Designing a minibinder against a hemerythrin domain-containing protein

The target is a hemerythrin domain-containing protein from Glacieibacterium frigidum.

Target sequence: MLKEDHRAVAALFKEFKDATPARQLAIARETSAMLKVHTRIEEEIFYPEIKARIEDDMVNEAVVEHASAKDLILQIDAMTGKEELFTASVTVLSELIDHHVREEEAEMFRQAKASGTDLDALGERMEARKAELEADKAFLTTGWLTPPKPR

Starting binder sequence: MTEREFRRTFKKYFKLLFKLAKESSEAQSEKYIRAFVIYMAIAYKNKKLPTEEEFLEELERRAQ

Predicted starting complex, target first:
């Protein structure tokens, strides 16, 4: 589940570079929705499950990465696509996500697996939550801004 | 400035941000984070990367 989301978002960011202005705005909106769901699932389910089992700073760094992405996403969501900083803001978001994904897939997943975490069972829980969040229009508009409850 | 240079510098400066955020209150960390994402967007738009000193000075200035 997490790796599939990473690949889908990365493909959209790659398309963004050469897209028309209208498609660029559509990509920004689509990635915003995907990342809202993705970050919530990681904060609600994934990080609480693995935090005690891996290096302390890995989850802490991921939280700063999420906070940075959230701040940018809020700015981009307020844009019409004509703003002077629009394309640069989306580009910075893409770099944040790339950095986050590289750390998560290379080292965080490795440590979680080495600790005995059942990543398949965790993935099933996250897929179920993803379906709930994707159907929750209130979350997609406002609920994401509320800090998730750990655990 | 190339895309590769931006990516390399972004990675370097994010590590500095993380160190600052780790040593700061939650409220101060939010200010550093906002300053970081805005400044990196401005740097990308202007195709001019700040020095480490300029970056840290700007983060402090915007976070006040």
């Amino acid at each position: 589940m997490l790796k599939e989301d990473h690949r889908a978002v990365a493909a959209l960011f790659k398309e963004f570079k050469d897209a028309t202005p209208a498609r660029q705005l559509a990509i920004a909106r689509e990635t915003s929705a995907m990342l809202k769901v993705h970050t919530r699932i990681e904060e609600e389910i994934f990080y609480p499950e693995i935090k005690a089992r891996i290096e302390d700073d890995m989850v802490n760094e991921a939280v700063v990465e999420h906070a940075s992405a959230k701040d940018l996403i809020l700015q981009i969501d307020a844009m019409t696509g004509k703003e002077e900083l629009f394309t640069a803001s989306v580009t910075v978001l893409s770099e944040l996500i790339d950095h986050h994904v590289r750390e998560e897939e290379a080292e965080m997943f490795r440590q979680a697996k080495a600790s005995g975490t059942d990543l398949d069972a965790l993935g099933e829980r996250m897929e179920a939550r993803k379906a709930e969040l994707e159907a929750d229009k209130a979350f997609l508009t406002t609920g994401w801004l509320t800090p998730p409850k750990p655990r | 400035m190339t895309e590769r240079e931006f990516r390399r510098t972004f990675k370097k400066y994010f590590k500095l941000l993380f160190k600052l955020a780790k040593e700061s209150s939650e409220a101060q960390s939010e200010k550093y984070i906002r300053a970081f994402v805005i400044y990196m967007a401005i740097a990308y738009k202007n195709k001019k990367l700040p020095t480490e000193e300029e970056f840290l000075e700007e983060l402090e200035r915007r976070a006040q």

The structures and binding effects described here, however plausible, are computed predictions and not measurements.

The first trial applies Phe18Tyr/Tyr39Met/Tyr44Gln to the starting binder, our initial reference. Binder Phe18 lies against the target's Asp57, Asn60, Glu61 and Val64, Tyr44 rests on its Ala88 and Thr91, and Tyr39 has no lasting contact. If these mutations are applied, binding is predicted to go up, and the variant becomes the reference. Tyr18 keeps the ring's contacts and adds a hydrogen bond to Asp57, while Gln44 retains its predecessor's partners. A hydroxyl plausibly suits this polar patch, though the gain belongs to the three mutations together.

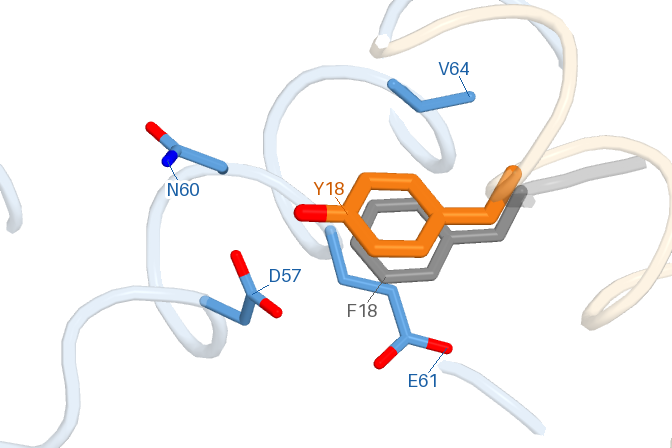
Phe18Tyr beside target Asp57, Asn60, Glu61 and Val64, with the old side chain gray, the new one orange and target residues blue. Only one of the repeated predictions is pictured each time, with dashes for its possible hydrogen bonds; the text counts only contacts that most of the models share.

The next trial is Leu17Arg/Tyr18Phe/Glu26Tyr/Arg34Pro. In the binder, Leu17 grazes target Ser68, Tyr18 bonds to Asp57, Arg34 forms a salt bridge with Asp71, and Glu26 has no steady partner. With the binder so modified, its predicted affinity falls sharply. No reliable bound arrangement emerges. Proline may disrupt the second helix, and the hydroxyl at 18 is gone, but the causes cannot be separated.

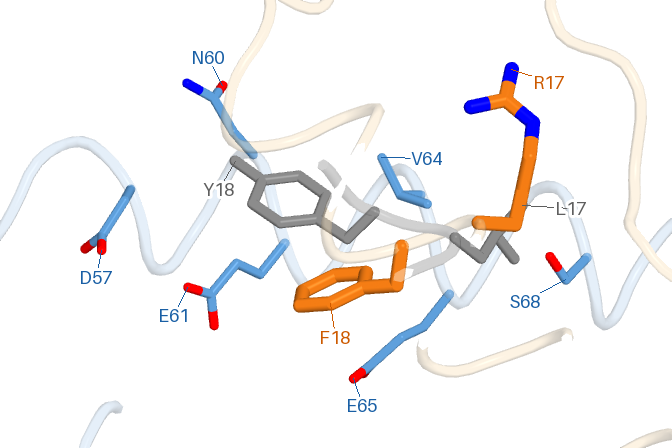
Tyr18Phe and Leu17Arg, with target Asp57, Asn60, Glu61, Val64, Glu65 and Ser68.

Phe10Asn/Leu17Tyr/Glu26Thr/Arg34Ser changes three of the same binder positions, plus Phe10, which sits against target Glu95 and Leu96. Against the target, this form is predicted to perform far worse than the reference. Again the binder cannot be placed with confidence. Exchanging a large hydrophobic ring for a small amide is one plausible cause.

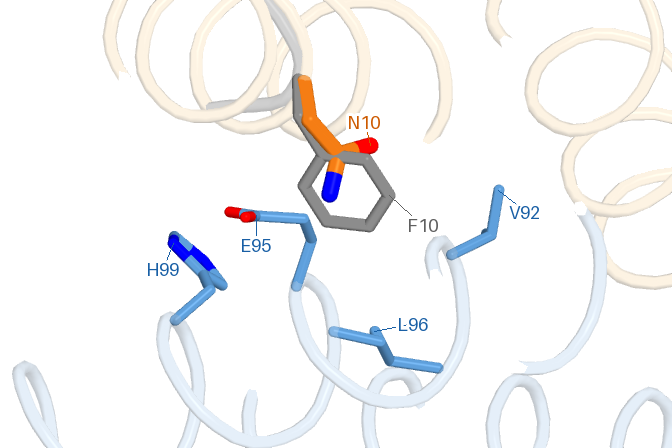
Phe10Asn near target Val92, Glu95, Leu96 and His99, with the variant laid onto the earlier design's pose.

Ala41Val alters a residue in the binder's second helix that only just reaches target Leu85, Ala88, Ser89 and Val92. This mutation is expected to raise affinity, and it is carried forward. Valine nestles against all of those residues, although binder Ile42 loses its contact with Leu85. The added methyl groups probably fill a largely hydrophobic space that alanine leaves open.

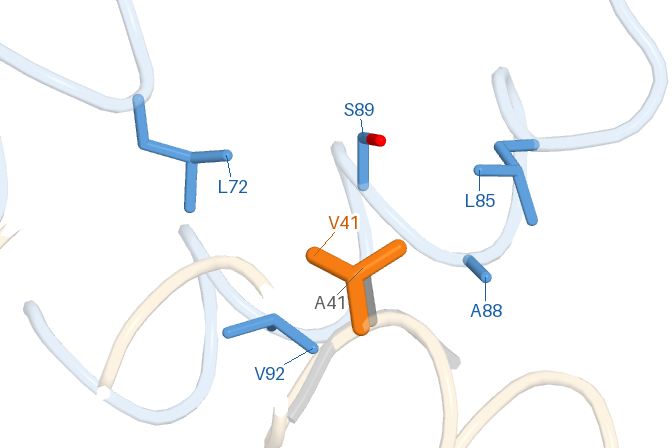
Ala41Val among target Leu72, Leu85, Ala88, Ser89 and Val92.

Ile33Leu changes a binder side chain lying against target Val64, Ala67 and Ser68. The variant's predicted affinity sinks below the reference. Leucine only skims the same residues. Since the two side chains are isomers, shape is the likely explanation: isoleucine branches nearer the backbone, which seems to fit this surface.

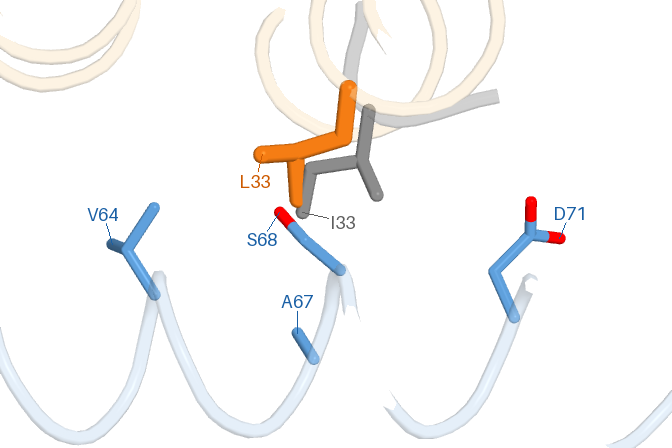
Ile33Leu facing target Val64, Ala67, Ser68 and Asp71.

In Thr9Ala/Ala21Val/Ile38Asn/Lys45Ala, only binder Lys45 starts with steady contacts, lying along target Glu84 and Leu85. With these mutations installed, the design is predicted to be a superior binder, and it becomes the reference. Asn38 forms a hydrogen bond with target Gln75, Val21 brushes Val64, Ala45 lightly meets Leu85 and Ala88, and Ala9 stays out of contact. The new pairing of amides may contribute, but this trial does not isolate it.

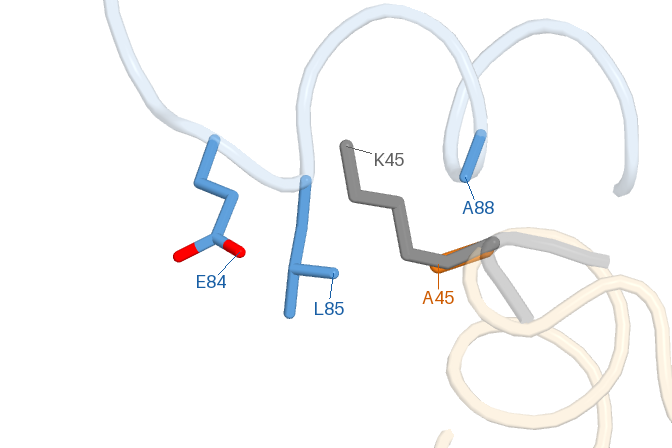
Lys45Ala beside target Glu84, Leu85 and Ala88.

Arg34Ile replaces the binder arginine that forms a salt bridge with target Asp71. If it is applied, predicted binding stays flat, and the reference keeps arginine. Ile34 makes only slight contact with Asp71. The bridge thus appears dispensable, perhaps because water competes for both charges. Its loss alone is unlikely to explain the earlier results with proline and serine.

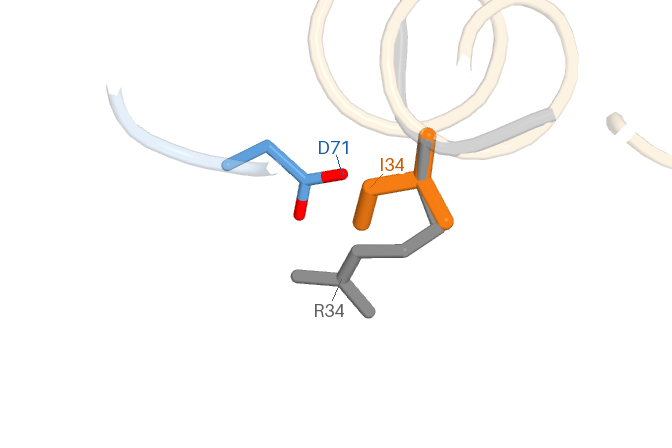
Arg34Ile opposite target Asp71.

Glu3Leu/Arg7Asn/Lys11Leu/Leu17Ile lies within the binder's first helix. Glu3 pairs with the target's Lys17, and Arg7 bridges to its Glu95 and Asp98 while sitting near the like-charged Arg102. Binder Lys11 grazes His99, and Leu17 grazes Val64 and Ser68. Through these mutations, predicted affinity falls. Asn7 manages a hydrogen bond to Glu95 and Leu11 settles against His99, but Leu3 and Ile17 make only faint contact. The salt bridges at 3 and 7 are gone, which may outweigh the gains.

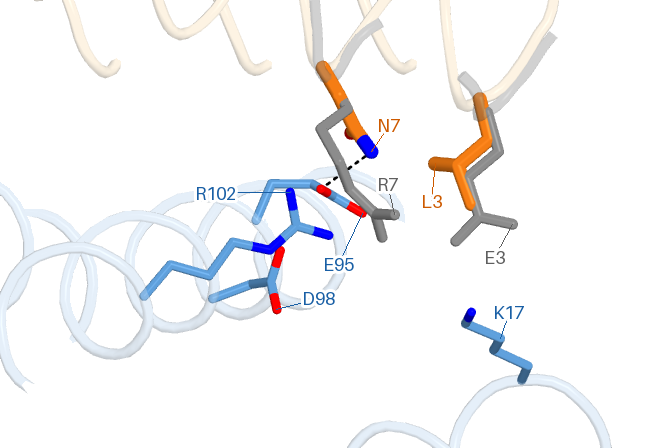
Arg7Asn and Glu3Leu, with target Lys17, Glu95, Asp98 and Arg102.

Lys11Leu/Phe14Lys/Gln44Glu follows. Binder Lys11 is at the edge of target His99, Phe14 covers Glu61, Val64 and Glu65, and Gln44 rests on Ala88, Thr91 and Val92. This form is computed to perform worse than the reference. Lys14 gains a salt bridge to Glu65 and a hydrogen bond to His99 but leaves Glu61 and Val64. Leu11 meets His99, Glu44 keeps the same neighbors, and binder Arg7 loses Asp98. New polar bonds may be poor compensation for a broad ring, although the added charge at 44 could also matter.

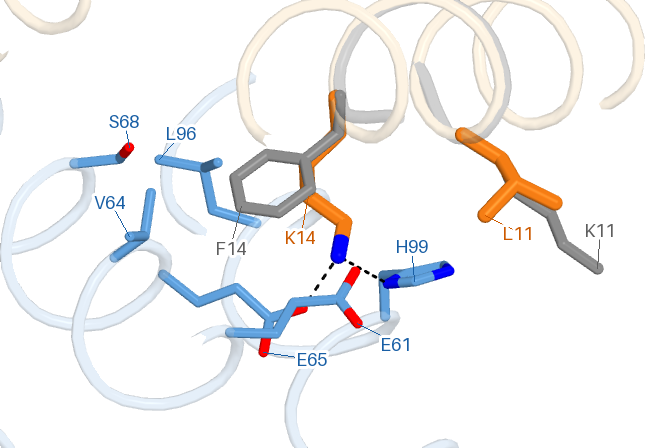
Phe14Lys and Lys11Leu, with target Glu61, Val64, Glu65, Ser68, Leu96 and His99.

Phe14Tyr alone adds a hydroxyl to the binder ring covering target Glu61, Val64 and Glu65. It is expected to leave affinity intact, and it is not adopted. Tyrosine preserves those contacts, reaches His99 and adds hydrogen bonding to the target backbone around Glu61 and Glu65. The ring seems to do the useful work, and the hydroxyl may only repay the cost of shedding its water.

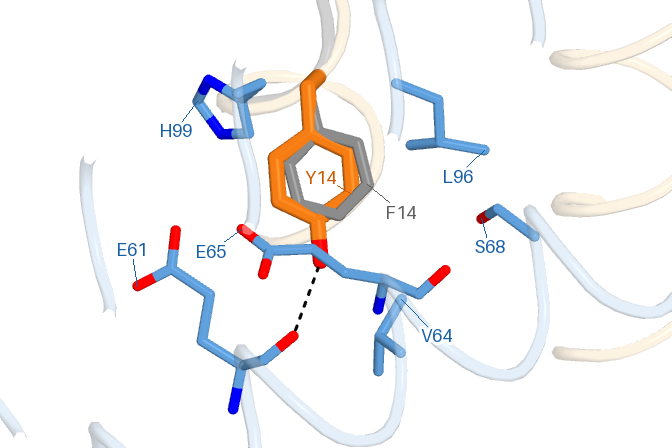
Phe14Tyr among target Glu61, Val64, Glu65, Ser68, Leu96 and His99.

Phe10Arg exchanges the binder ring that now touches target Glu95, Leu96 and His99. The variant's modelled affinity drops below the reference. Arg10 retains only Glu95, with no salt bridge, and the neighboring binder residues Phe6 and Arg7 lose packing too. Despite the nearby acid, this site appears to prefer a hydrophobic ring, consistent with the asparagine variant.

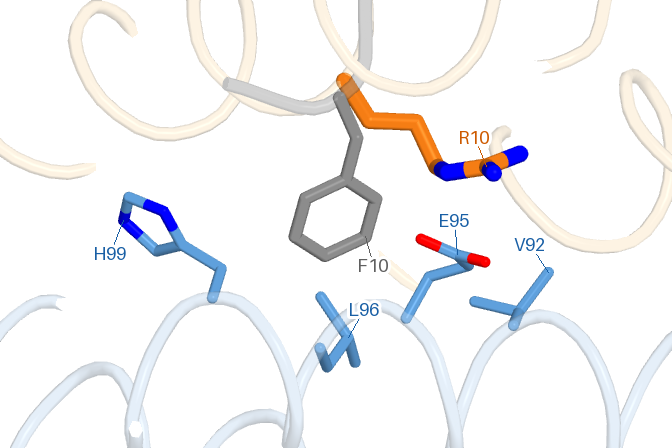
Phe10Arg near target Val92, Glu95, Leu96 and His99.

Glu3Asp shortens the binder side chain that pairs with target Lys17. With it installed, the design is predicted to be an equivalent binder, so the reference stands. Aspartate hardly reaches the lysine, suggesting that this bridge near the binder's N-terminus contributes little. That shifts suspicion for the earlier first-helix result toward Arg7Asn, without proving it.

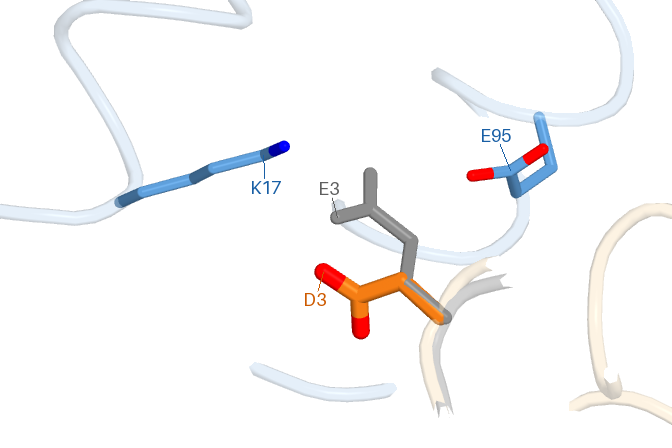
Glu3Asp with target Lys17 and Glu95.

Phe14Leu/Leu17Ile/Ile33Gln changes three binder residues around target Val64. Phe14 also covers Glu61 and Glu65, Leu17 brushes Ser68, and Ile33 lies on Ala67 and Ser68. If these mutations are applied, binding is expected to go down. Leu14 rests on His99 instead, Gln33 keeps only Ala67, and Ile17 just skims Val64. Uncovering that hydrophobic valine is a likely cost, in line with the other variants at 33.

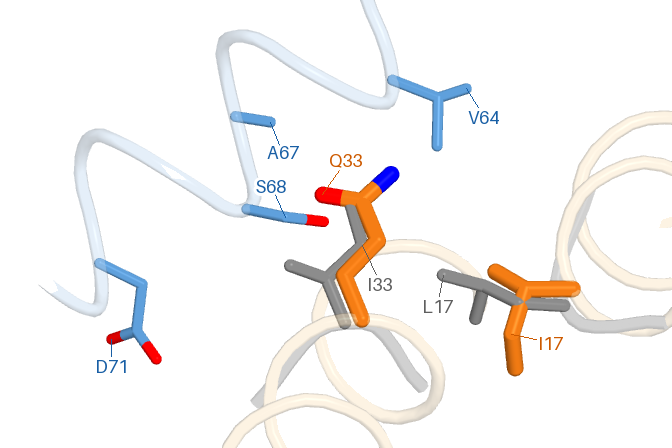
Ile33Gln and Leu17Ile, with target Val64, Ala67, Ser68 and Asp71.

Arg7Gln/Phe14Tyr/Leu17Met/Val41Phe spans both contacting helices. Binder Arg7 bridges to target Glu95 and Asp98, Phe14 and Leu17 flank Val64, and Val41 fits among Leu85, Ala88, Ser89 and Val92. With the binder modified this way, predicted affinity falls steeply. No trustworthy complex is obtained. Since Phe14Tyr is neutral alone, likelier causes are crowding by phenylalanine at 41 and the missing charge at 7.

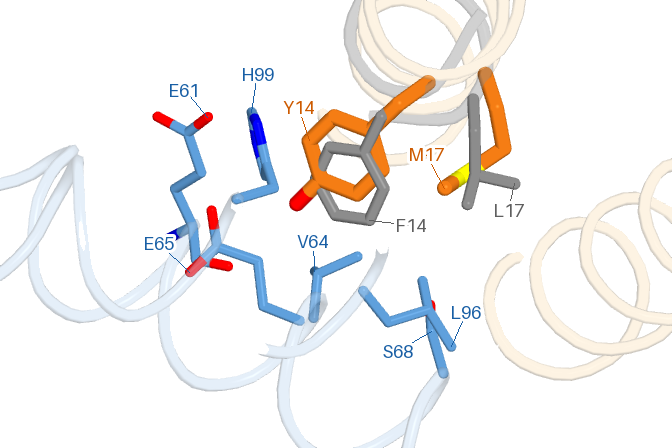
Phe14Tyr and Leu17Met, with target Glu61, Val64, Glu65, Ser68, Leu96 and His99.

Arg7Ile/Lys11Arg/Phe14Tyr/Gln44Gly again changes binder Arg7, partner of target Glu95 and Asp98, and Phe14 over Val64. It also changes Lys11 near His99 and Gln44 on Ala88, Thr91 and Val92. This form is predicted to perform far worse than the reference. Ile7 and Gly44 make only glancing contacts, Arg11 leans on His99, and Tyr14 shifts off Glu61 and Val64 toward Ser68, Leu96 and His99. Lost salt bridges and a helix-weakening glycine may together unsettle the interface.

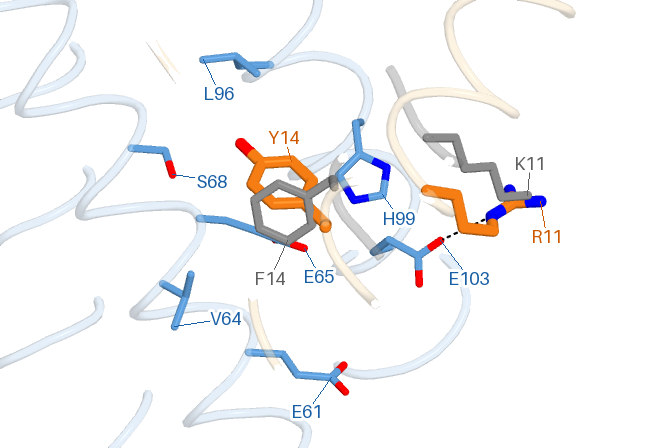
Phe14Tyr and Lys11Arg, with target Glu61, Val64, Glu65, Ser68, Leu96, His99 and Glu103.

In Ala9Ser/Asn38Glu/Val41Ala/Leu59Ile, binder Asn38 starts out bonded to target Gln75 and Val41 sits among Leu85, Ala88, Ser89 and Val92, while Ala9 and Leu59 have no regular partners. These mutations are expected to lower affinity. Glu38 loses the hydrogen bond, Ala41 leaves its site loosely filled, and Ser9 and Ile59 remain out of contact. Undoing Ala41Val, favorable on its own, probably accounts for at least part of the decline.

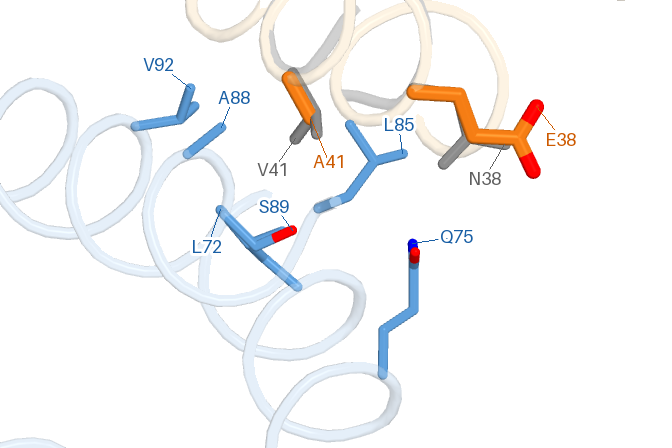
Val41Ala and Asn38Glu, with target Leu72, Gln75, Leu85, Ala88, Ser89 and Val92.

The best design overall is the reference from the sixth trial, carrying Thr9Ala/Phe18Tyr/Ala21Val/Ile38Asn/Tyr39Met/Ala41Val/Tyr44Gln/Lys45Ala. It is predicted to bind far better than the start, with a confidently modelled interface.

Final binder sequence: MTEREFRRAFKKYFKLLYKLVKESSEAQSEKYIRAFVNMMVIAQANKKLPTEEEFLEELERRAQ

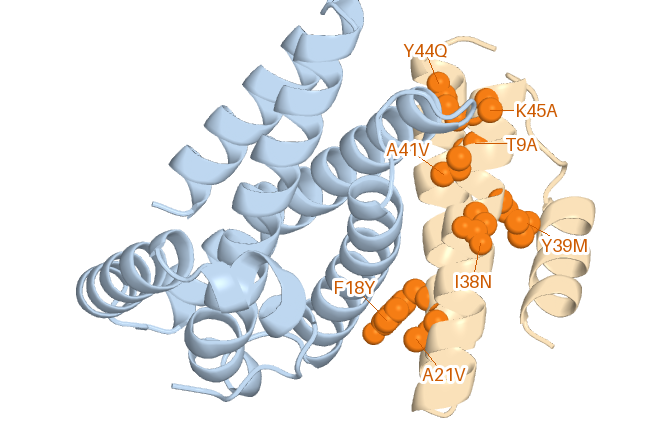
The final complex, with the target pale blue, the binder pale orange and side chains that differ from the start shown as orange spheres.

The predictions favor two binder helices with closely fitted hydrophobic side chains. Single mutations give the clearest evidence: phenylalanine at binder position 10 against target Leu96 and His99, isoleucine at 33 against Val64, Ala67 and Ser68, and valine at 41 among Leu85, Ala88, Ser89 and Val92. At 14, either phenylalanine or tyrosine serves to cover Val64 and its flanking glutamates.

Around that core, the predictions favor binder Arg7 toward target Glu95 and Asp98, Tyr18 toward Asp57, Asn38 toward Gln75, and Gln44 over Ala88, Thr91 and Val92, though each is tested only in combination. The salt bridges from binder positions 3 and 34 look optional. The modelled results argue against polar or charged replacements for the rings at 10 and 14, reshaping 33, shrinking valine or adding a bulky ring at 41, and placing proline or glycine in the contacting helices.